User: A phenylalanine flanked by other aromatic residues sits on the strands of my target, a bacterial DUF306 domain-containing protein.

The target is: MKKFGVALASLAFFVGCASHNGADKMEGEVMKTLSLEGQNLKIEKIVISGKSFNPENMEENPNISFDKDKFYGFAGCNRFFGNYEKKDMNIQIDGAASTQMLCHPQSVMEFESAFLMNFKGNFKIINEDGKIILEGNAAKIYLK

The starting minibinder, 67 residues long, is: DDYIEPEQQFKIFKDKDGDTVIIAIEFFKKKDGTYDVRLYIMYKGKLNIYNFVANEEEKEKIIKLLQ

Here is the predicted structure of the unmutated complex.
């Protein structure tokens, strides 16, 4: 019944009185989560199995954009792109394809390789202090 | 050492149905003046990759078509 919630939901409080359970406590915090779509996000840092990789001395900062079902961006030397699927606060990355140029200095290629090799699988979307963190099993990707 | 600084181009647009088309291409110039070319097309969840050799004239024609 799609028509039931139109006007009532806009009035703002589900006053679950004193009998409301903990489920309602979390809604307001989750509603502040940034959408991934429509933004070009800088890749500030990645952490792979406890080791940090930071972009340094790059004319174009590594970055990523998401549309409805694809991602694309710049990893330091190469352009990359691939498919993703979002369900709630999780995304599934089907792996990234990229161009295969070589750049200097070596640290650029080290950052790019660490990112592209580990940007696959499931990631939880975490919104913290105006940043987005994609948290996977072996990798954390810090976006801003 | 054998490669002159490679070029890449990247074009993203939506088709009339709203599906995203991603085209990437890279050119690696070889000592003989020809290019190893790699063309990537991602469309409707499928990635197709094409590898071929092009001369300077062919490279220029390809770049013109992507503009």
């Amino acid at each position: 019944m799609k028509k039931f919630g139109v006007a009532l939901a806009s009035l703002a409080f589900f006053v679950g009185c004193a009998s409301h359970n903990g489920a309602d406590k979390m809604e307001g915090e989750v509603m502040k989560t940034l959408s991934l779509e429509g933004q070009n996000l800088k890749i500030e840092k990645i952490v792979i199995s406890g080791k940090s990789f930071n972009p340094e001395n790059m004319e174009e900062n590594p970055n990523i954009s998401f549309d409805k079902d694809k991602f694309y961006g710049f990893a330091g030397c190469n352009r990359f792109f691939g498919n993703y699927e979002k369900k709630d606060m999780n995304i599934q990355i089907d792996g990234a394809a990229s161009t295969q140029m070589l750049c200097h200095p070596q640290s650029v290629m080290e950052f790019e390789s660490a990112f592209l090799m580990n940007f696959k699988g499931n990631f939880k979307i975490i919104n913290e202090d105006g940043k987005i963190i994609l948290e996977g099993n072996a990798a954390k990707i810090y976006l801003k | 050492d054998d490669y002159i600084e490679p070029e890449q181009q990247f074009k993203i647009f939506k088709d009339k149905d709203g599906d995203t088309v991603i085209i990437a291409i890279e050119f690696f110039k070889k000592k003989d003046g020809t290019y190893d070319v790699r063309l990537y097309i991602m469309y409707k969840g499928k990635l197709n990759i094409y590898n071929f050799v092009a001369n300077e004239e062919e490279k220029e024609k390809i770049i013109k078509l992507l503009q």

How do the two fit together?

Advisor: The starting design has no reliable predicted placement, so its contacts are unknown. Every structure and outcome here is computed, and none is confirmed by experiment. Each design is compared with the best so far, called the reference.

User: What affinity change is expected from mutating binder Glu7 to Pro in strand 1 and Met42 to Gln in strand 3?

Advisor: A predicted decrease, so the start remains the reference. The placement is still uncertain. Proline can disrupt a strand and glutamine is more polar than methionine, but the two effects cannot be separated.

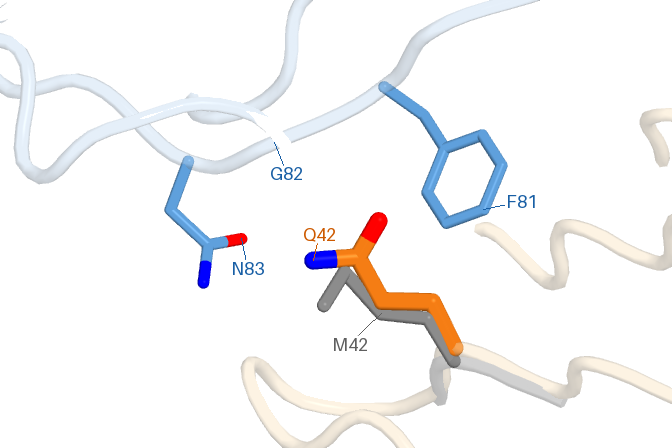
Binder Met42 to Gln near target Phe81, Gly82 and Asn83, with the old side chain gray, the new one orange and target residues blue. Throughout, dashed lines are the polar contacts of just the one model drawn; only those that persist from model to model count as bonds in the text.

User: Would Ile22 to Met, in strand 2, make the binder hold the target any differently?

Advisor: Yes, more weakly, by prediction. No dependable contacts emerge to explain it, though losing a branched residue that favors strands may contribute.

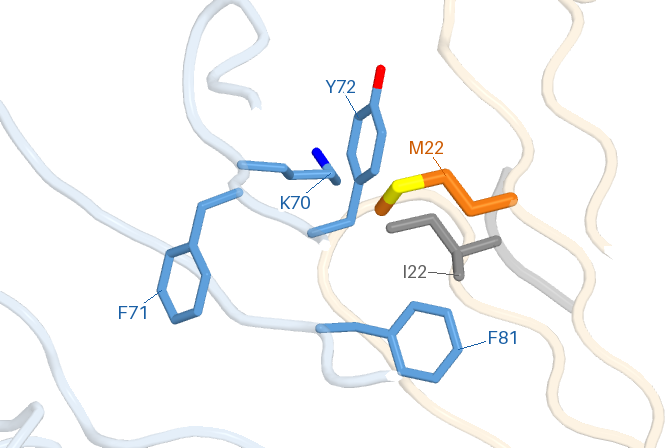
Binder Ile22 to Met beside target Lys70, Tyr72 and Phe81.

User: True or false: with Met42 to Lys alone, the binder no longer binds as well as the reference.

Advisor: True, it is predicted to bind less well. The placement stays unresolved, so a dislike of polar side chains here is only a guess.

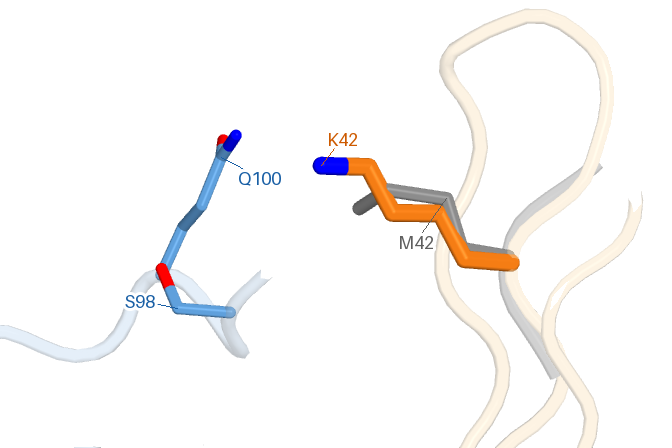
Binder Met42 to Lys with target Ser98 and Gln100.

User: Does Glu26 to Lys, in strand 2, make a better or a worse binder?

Advisor: A worse one in the predictions, and Glu26 stays. The mutation reverses a charge, but there are no trustworthy contacts to show why that matters.

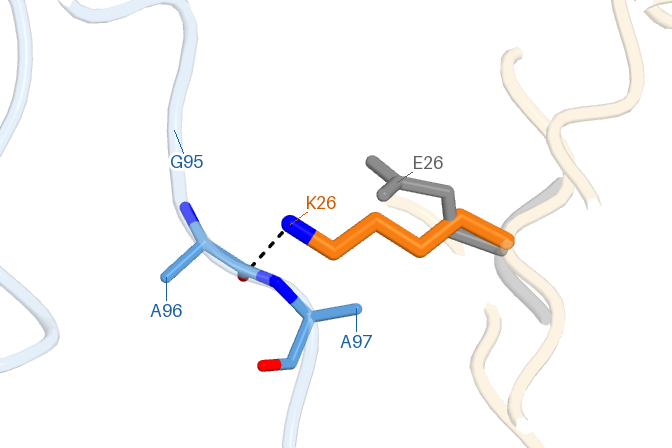
Binder Glu26 to Lys with target Gly95, Ala96 and Ala97.

User: Is binder Ile12 to Val, in strand 1, a gain-of-affinity mutation?

Advisor: Yes, predicted affinity improves, and this design becomes the reference. The binder now takes a well-defined position, with Val12 against target Tyr72. Valine keeps isoleucine's branching but is a carbon shorter, which may let the strand settle more easily against the ring.

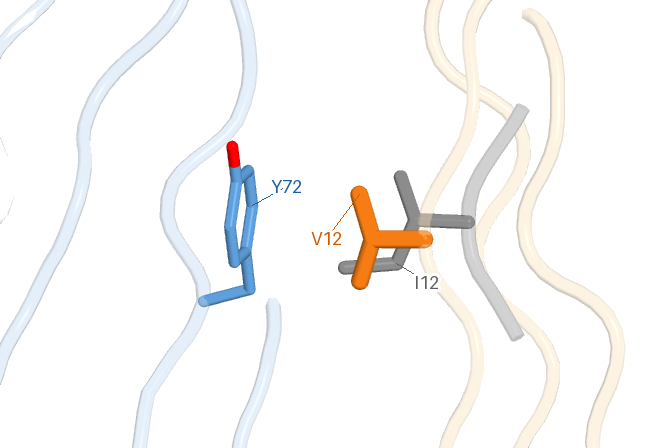
Binder Ile12 to Val beside target Tyr72.

User: Binder Phe10 in strand 1 rests on target Tyr72, Arg79 and Phe81, and binder Leu47 in strand 4 also meets Phe81. What is expected from Phe10 to Glu with Leu47 to Phe?

Advisor: A large decrease in predicted affinity, and neither is kept. The binder loses its defined position. Placing a charge against aromatic rings is a plausible cause, though extra bulk at 47 could also hurt.

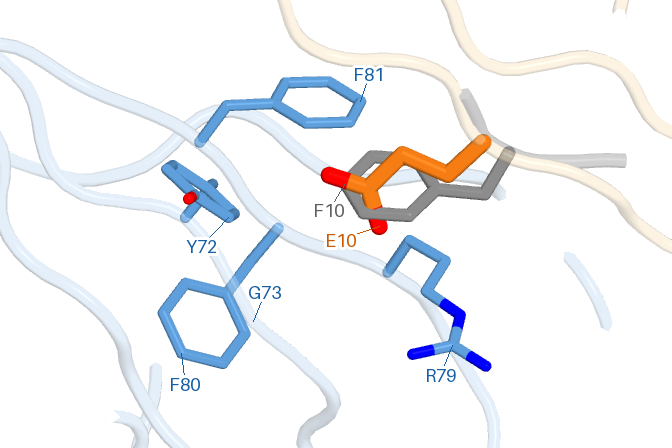
Binder Phe10 to Glu among target Tyr72, Arg79 and Phe81.

User: Binder Glu5, in strand 1, has no consistent contact with the target. Would Glu5 to Gly alter binding?

Advisor: Yes, modelled binding weakens, and the placement becomes uncertain. Contacts do not explain this; glycine's flexibility may loosen the strand.

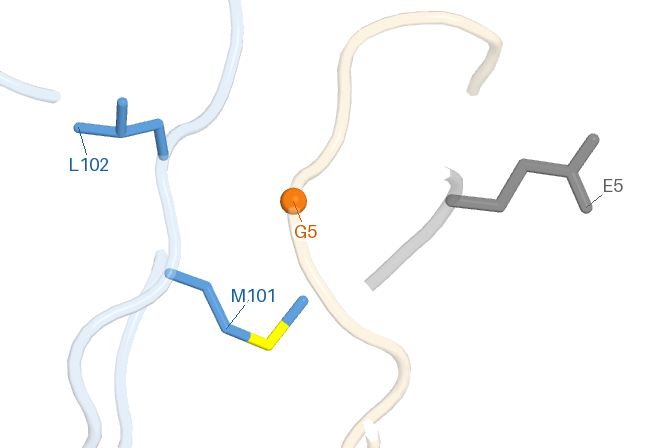
Binder Glu5 to Gly with target Met101 and Leu102.

User: Binder Glu26 lies against target Thr99 and hydrogen-bonds to the backbone of Gln100. True or false: Glu26 to Ala weakens binding.

Advisor: False; it is predicted to bind about as well, and the reference stands. Ala26 and binder Phe28 now touch target Met101, while binder Gln8 and Tyr40 gain hydrogen bonds to the target backbone at Arg79 and Ser98, respectively. These gains may offset the loss of the glutamate's contacts and of binder Leu47's contact with target Phe81.

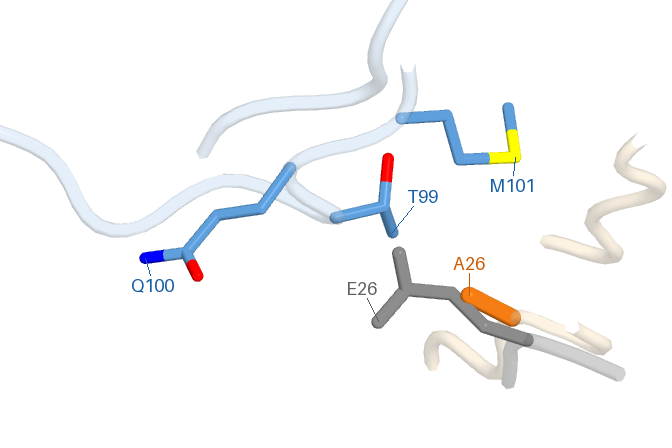
Binder Glu26 to Ala beside target Thr99, Gln100 and Met101.

User: Binder Lys44, in a loop, only grazes target Lys70. Is the binder better or worse with Lys44 to Arg?

Advisor: Neither; predicted binding stays comparable, and Lys44 remains. Arginine keeps the charge and the same glancing contact, which probably explains the indifference.

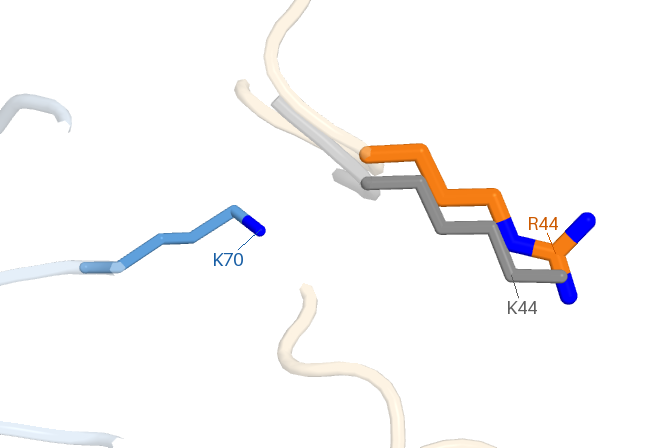
Binder Lys44 to Arg near target Lys70.

User: Is Phe10 to Trp with Glu26 to His a gain in affinity? That alters the binder's contacts with both the target's Tyr72, Arg79 and Phe81 patch and its Thr99 and Gln100 loop.

Advisor: No, it reduces predicted affinity, and both are dropped. The binder has no clear placement afterward. Tryptophan may be too large for the patch, but histidine could equally be responsible.

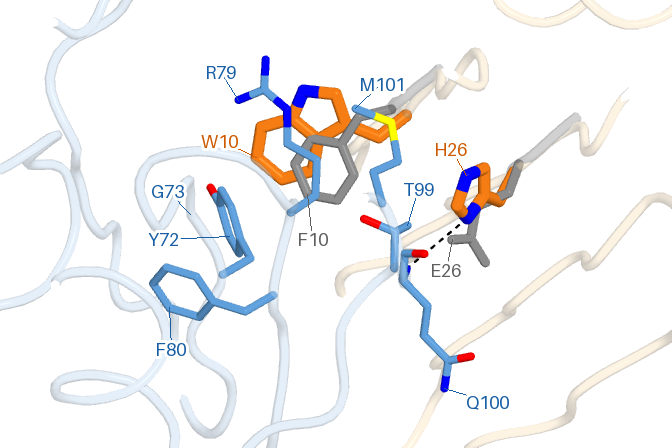
Binder Phe10 to Trp and Glu26 to His with target Tyr72, Arg79, Thr99 and Gln100.

User: In the reference, binder Met42 lies across target Lys70, Phe81 and Gly82. What affinity change is expected for Met42 to Val?

Advisor: A computed decrease, so valine is not kept. Val42 reaches only Phe81. Binder Phe10 also loses that ring, and binder Gly45 loses its backbone hydrogen bond to target Asn83. Valine seems too short to cover this surface, despite being hydrophobic.

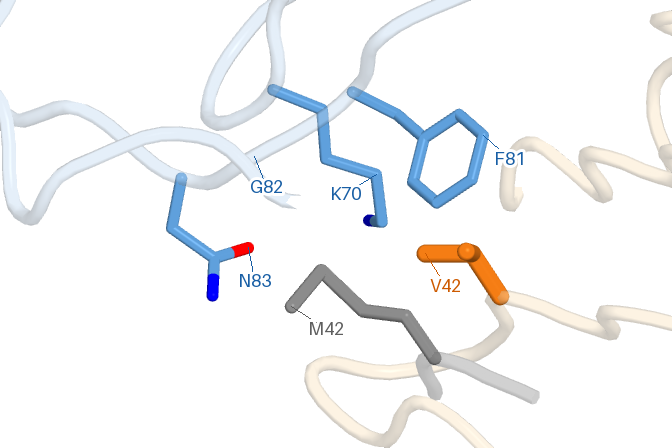
Binder Met42 to Val beside target Lys70, Phe81, Gly82 and Asn83.

User: Would Leu47 to Trp, where the binder touches target Phe81, change binding?

Advisor: Yes, it is predicted to bind far more weakly, and Leu47 stays. No reliable placement survives. The bulky ring probably crowds this spot, which would also fit the earlier design carrying phenylalanine here.

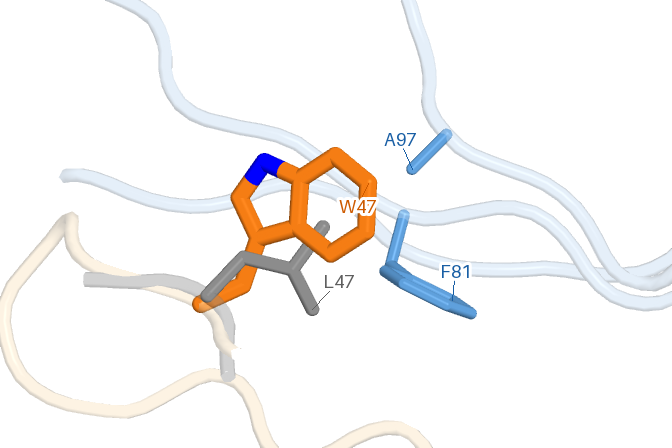
Binder Leu47 to Trp with target Phe81 and Ala97.

User: Binder Lys14, in strand 1, makes faint contact with target Asp67. True or false: with Lys14 to Arg, binding falls below the reference.

Advisor: False; modelled binding is just as good, and the reference is unchanged. Arginine also only brushes Asp67, so either positive side chain appears to serve.

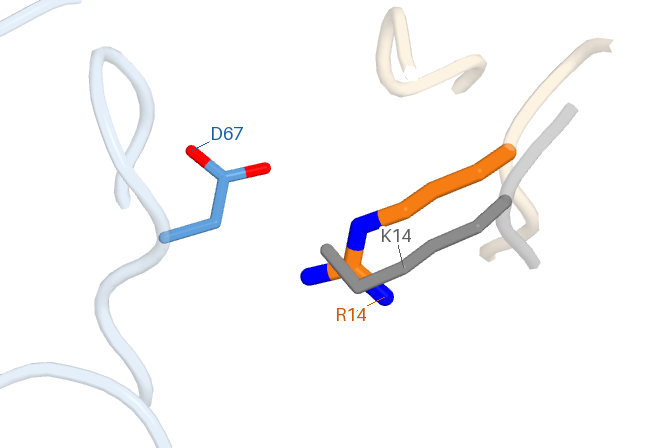
Binder Lys14 to Arg near target Asp67.

User: Binder Gly45, in a loop, hydrogen-bonds through its backbone to target Asn83. Does Gly45 to Gln give a better or a worse binder?

Advisor: A better binder, by prediction, and it joins Val12 in the reference. Gln45 hydrogen-bonds to target Asp69 and leans on Asn83. A long polar side chain likely helps by reaching a partner that glycine cannot.

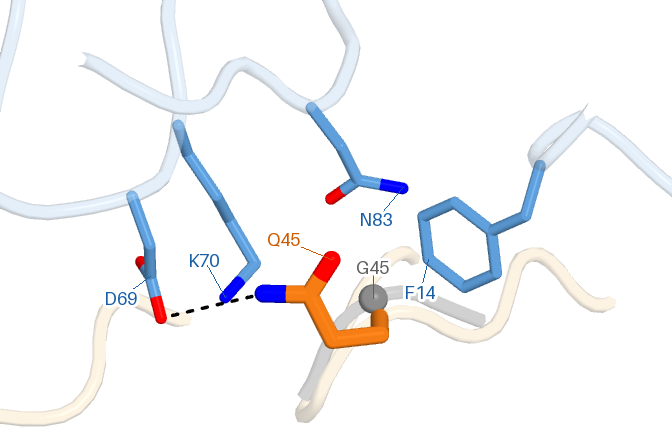
Binder Gly45 to Gln with target Asp69, Lys70 and Asn83.

User: Do binder Glu26 to Lys and Met42 to Gly together raise affinity? The glutamate meets target Thr99 and Gln100, and the methionine covers target Lys70, Phe81 and Gly82.

Advisor: No, predicted affinity falls sharply, and neither is retained. The binder's position becomes uncertain. Glycine removes the side chain that covers Phe81, and lysine at 26 is already unfavorable in the starting design, so both may contribute.

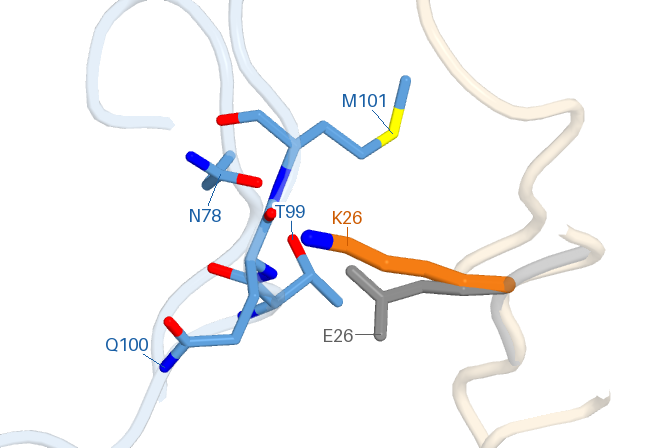
Binder Glu26 to Lys with target Asn78, Thr99, Gln100 and Met101.

User: Binder Pro6, in strand 1, touches target Met101. What is the expected change for Pro6 to Gln together with Met42 to Leu, at that same Lys70, Phe81 and Gly82 contact?

Advisor: A large increase in predicted affinity, and both enter the reference. Gln6 keeps the Met101 contact and adds a hydrogen bond to the backbone of target Leu102, while Leu42 retains methionine's partners. The binder shifts, bringing its Phe28 onto target Met101 and taking its Leu47 off target Phe81.

Glutamine offers hydrogen-bond donors that proline lacks, and leucine may provide enough reach with less flexibility than methionine. Neither mutation can be credited alone.

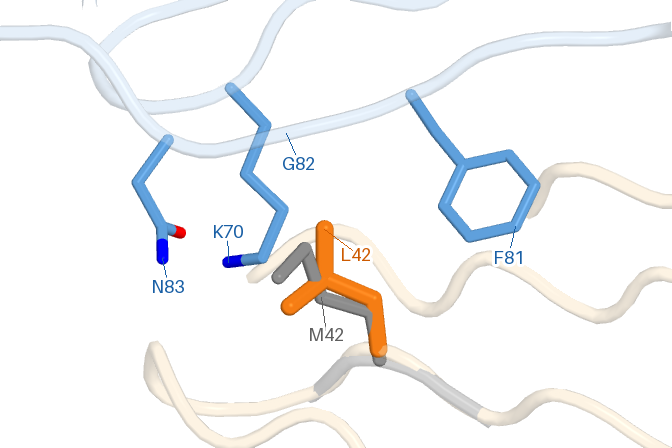
Binder Met42 to Leu beside target Lys70, Phe81, Gly82 and Asn83.

User: With binder Gln6 touching target Met101 and bonded to the Leu102 backbone, would Gln6 to Met bind any differently?

Advisor: Yes, more weakly in the predictions, so Gln6 stays. Met6 lies against both target residues but makes no hydrogen bond. The binder shifts, and its Phe28 leaves Met101. This suggests that the polar link is worth more here than added hydrophobic contact.

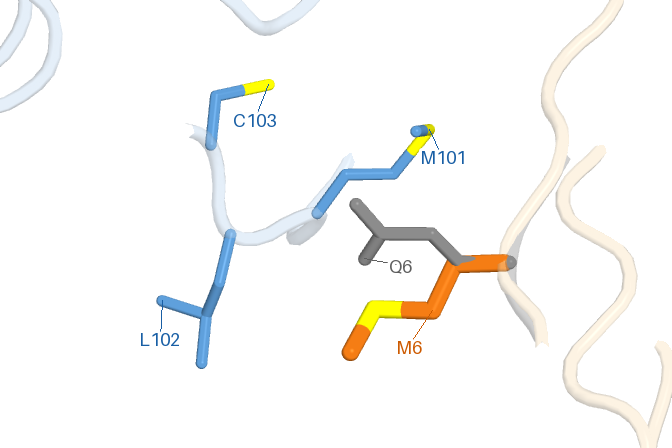
Binder Gln6 to Met with target Met101, Leu102 and Cys103.

User: Binder Val12 sits on target Tyr72, and binder Arg38 in strand 3 hydrogen-bonds to target Gln100. True or false: Val12 to Trp with Arg38 to Glu weakens binding.

Advisor: True, it is predicted to bind less well, and both are dropped. Trp12 still meets Tyr72, but Glu38 hardly reaches Gln100. The binder moves, its Phe10 losing target Phe81 and its Thr20 losing target Asp67 and Lys70. Bulk at 12 may push the surfaces apart, consistent with valine outdoing isoleucine, but the lost hydrogen bond could matter too.

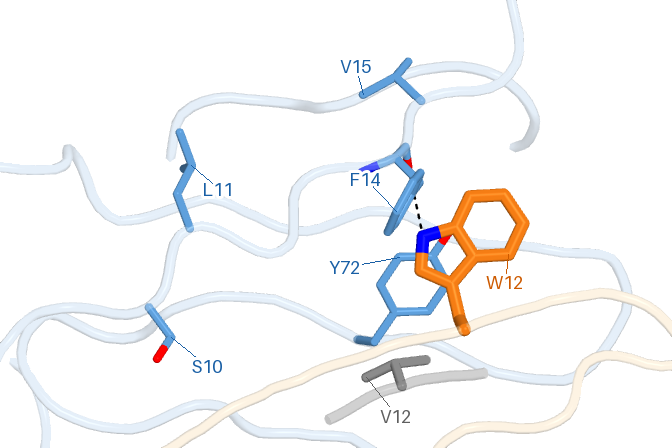
Binder Val12 to Trp with target Leu11, Phe14 and Tyr72.

User: Binder Tyr43, in strand 3, just skims target Lys70. Is Tyr43 to Gln better or worse?

Advisor: Neither; computed binding is comparable, and Tyr43 remains. The binder shifts, but Gln43 has the same marginal contact, suggesting that the ring adds little to the interface.

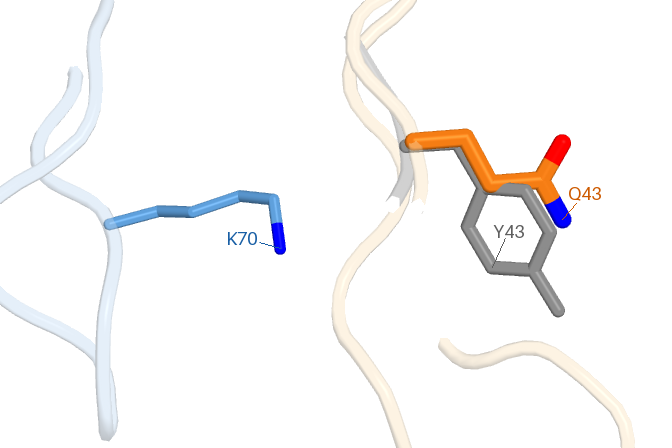
Binder Tyr43 to Gln near target Lys70.

User: Which design is best overall?

Advisor: The one carrying Pro6 to Gln, Ile12 to Val, Met42 to Leu and Gly45 to Gln. It is predicted to bind far better than the start, with a confidently modelled interface.

Its sequence is: DDYIEQEQQFKVFKDKDGDTVIIAIEFFKKKDGTYDVRLYILYKQKLNIYNFVANEEEKEKIIKLLQ

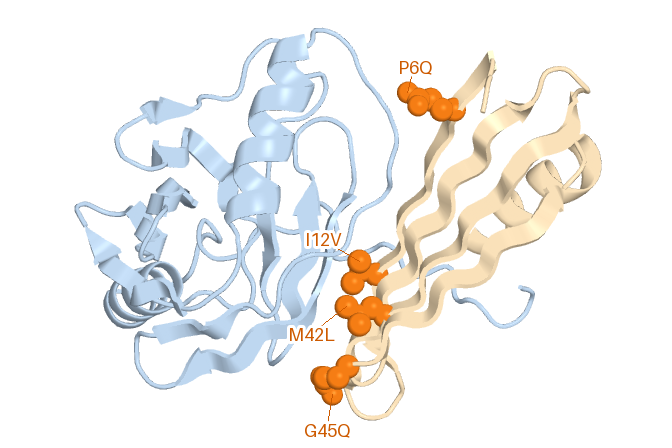
The whole final complex, with the target pale blue, the binder pale orange and side chains that differ from the start as orange spheres.

User: What does this target want from a binder?

Advisor: The predictions favor a sheet with a hydrophobic center over target Tyr72 and Phe81, supplied by binder Phe10, Val12, Ile22, Ala24, Tyr40 and Leu42. Size appears to matter: a small branched residue suits 12, while 42 favors a nonpolar side chain long enough to span target Lys70, Phe81 and Gly82.

Around that center, they favor polar partners. Binder Gln6, Gln8, Glu26 and Arg38 hydrogen-bond to the target loop from Thr99 to Leu102, with binder Phe28 against its Met101. Elsewhere, binder Gln45 engages target Asp69 and Asn83, binder Lys14 and Thr20 meet target Asp67, and binder Asp19 pairs with target Lys68. Not all these contacts are tested, and alanine at 26, arginine at 14 or 44, and glutamine at 43 make little difference.

The predictions disfavor tryptophan at binder position 47, valine or lysine at 42, lysine at 26, methionine at 6 or 22, and glycine at 5. Replacing Phe10 or Arg38 also looks risky, though that evidence comes only from paired mutations.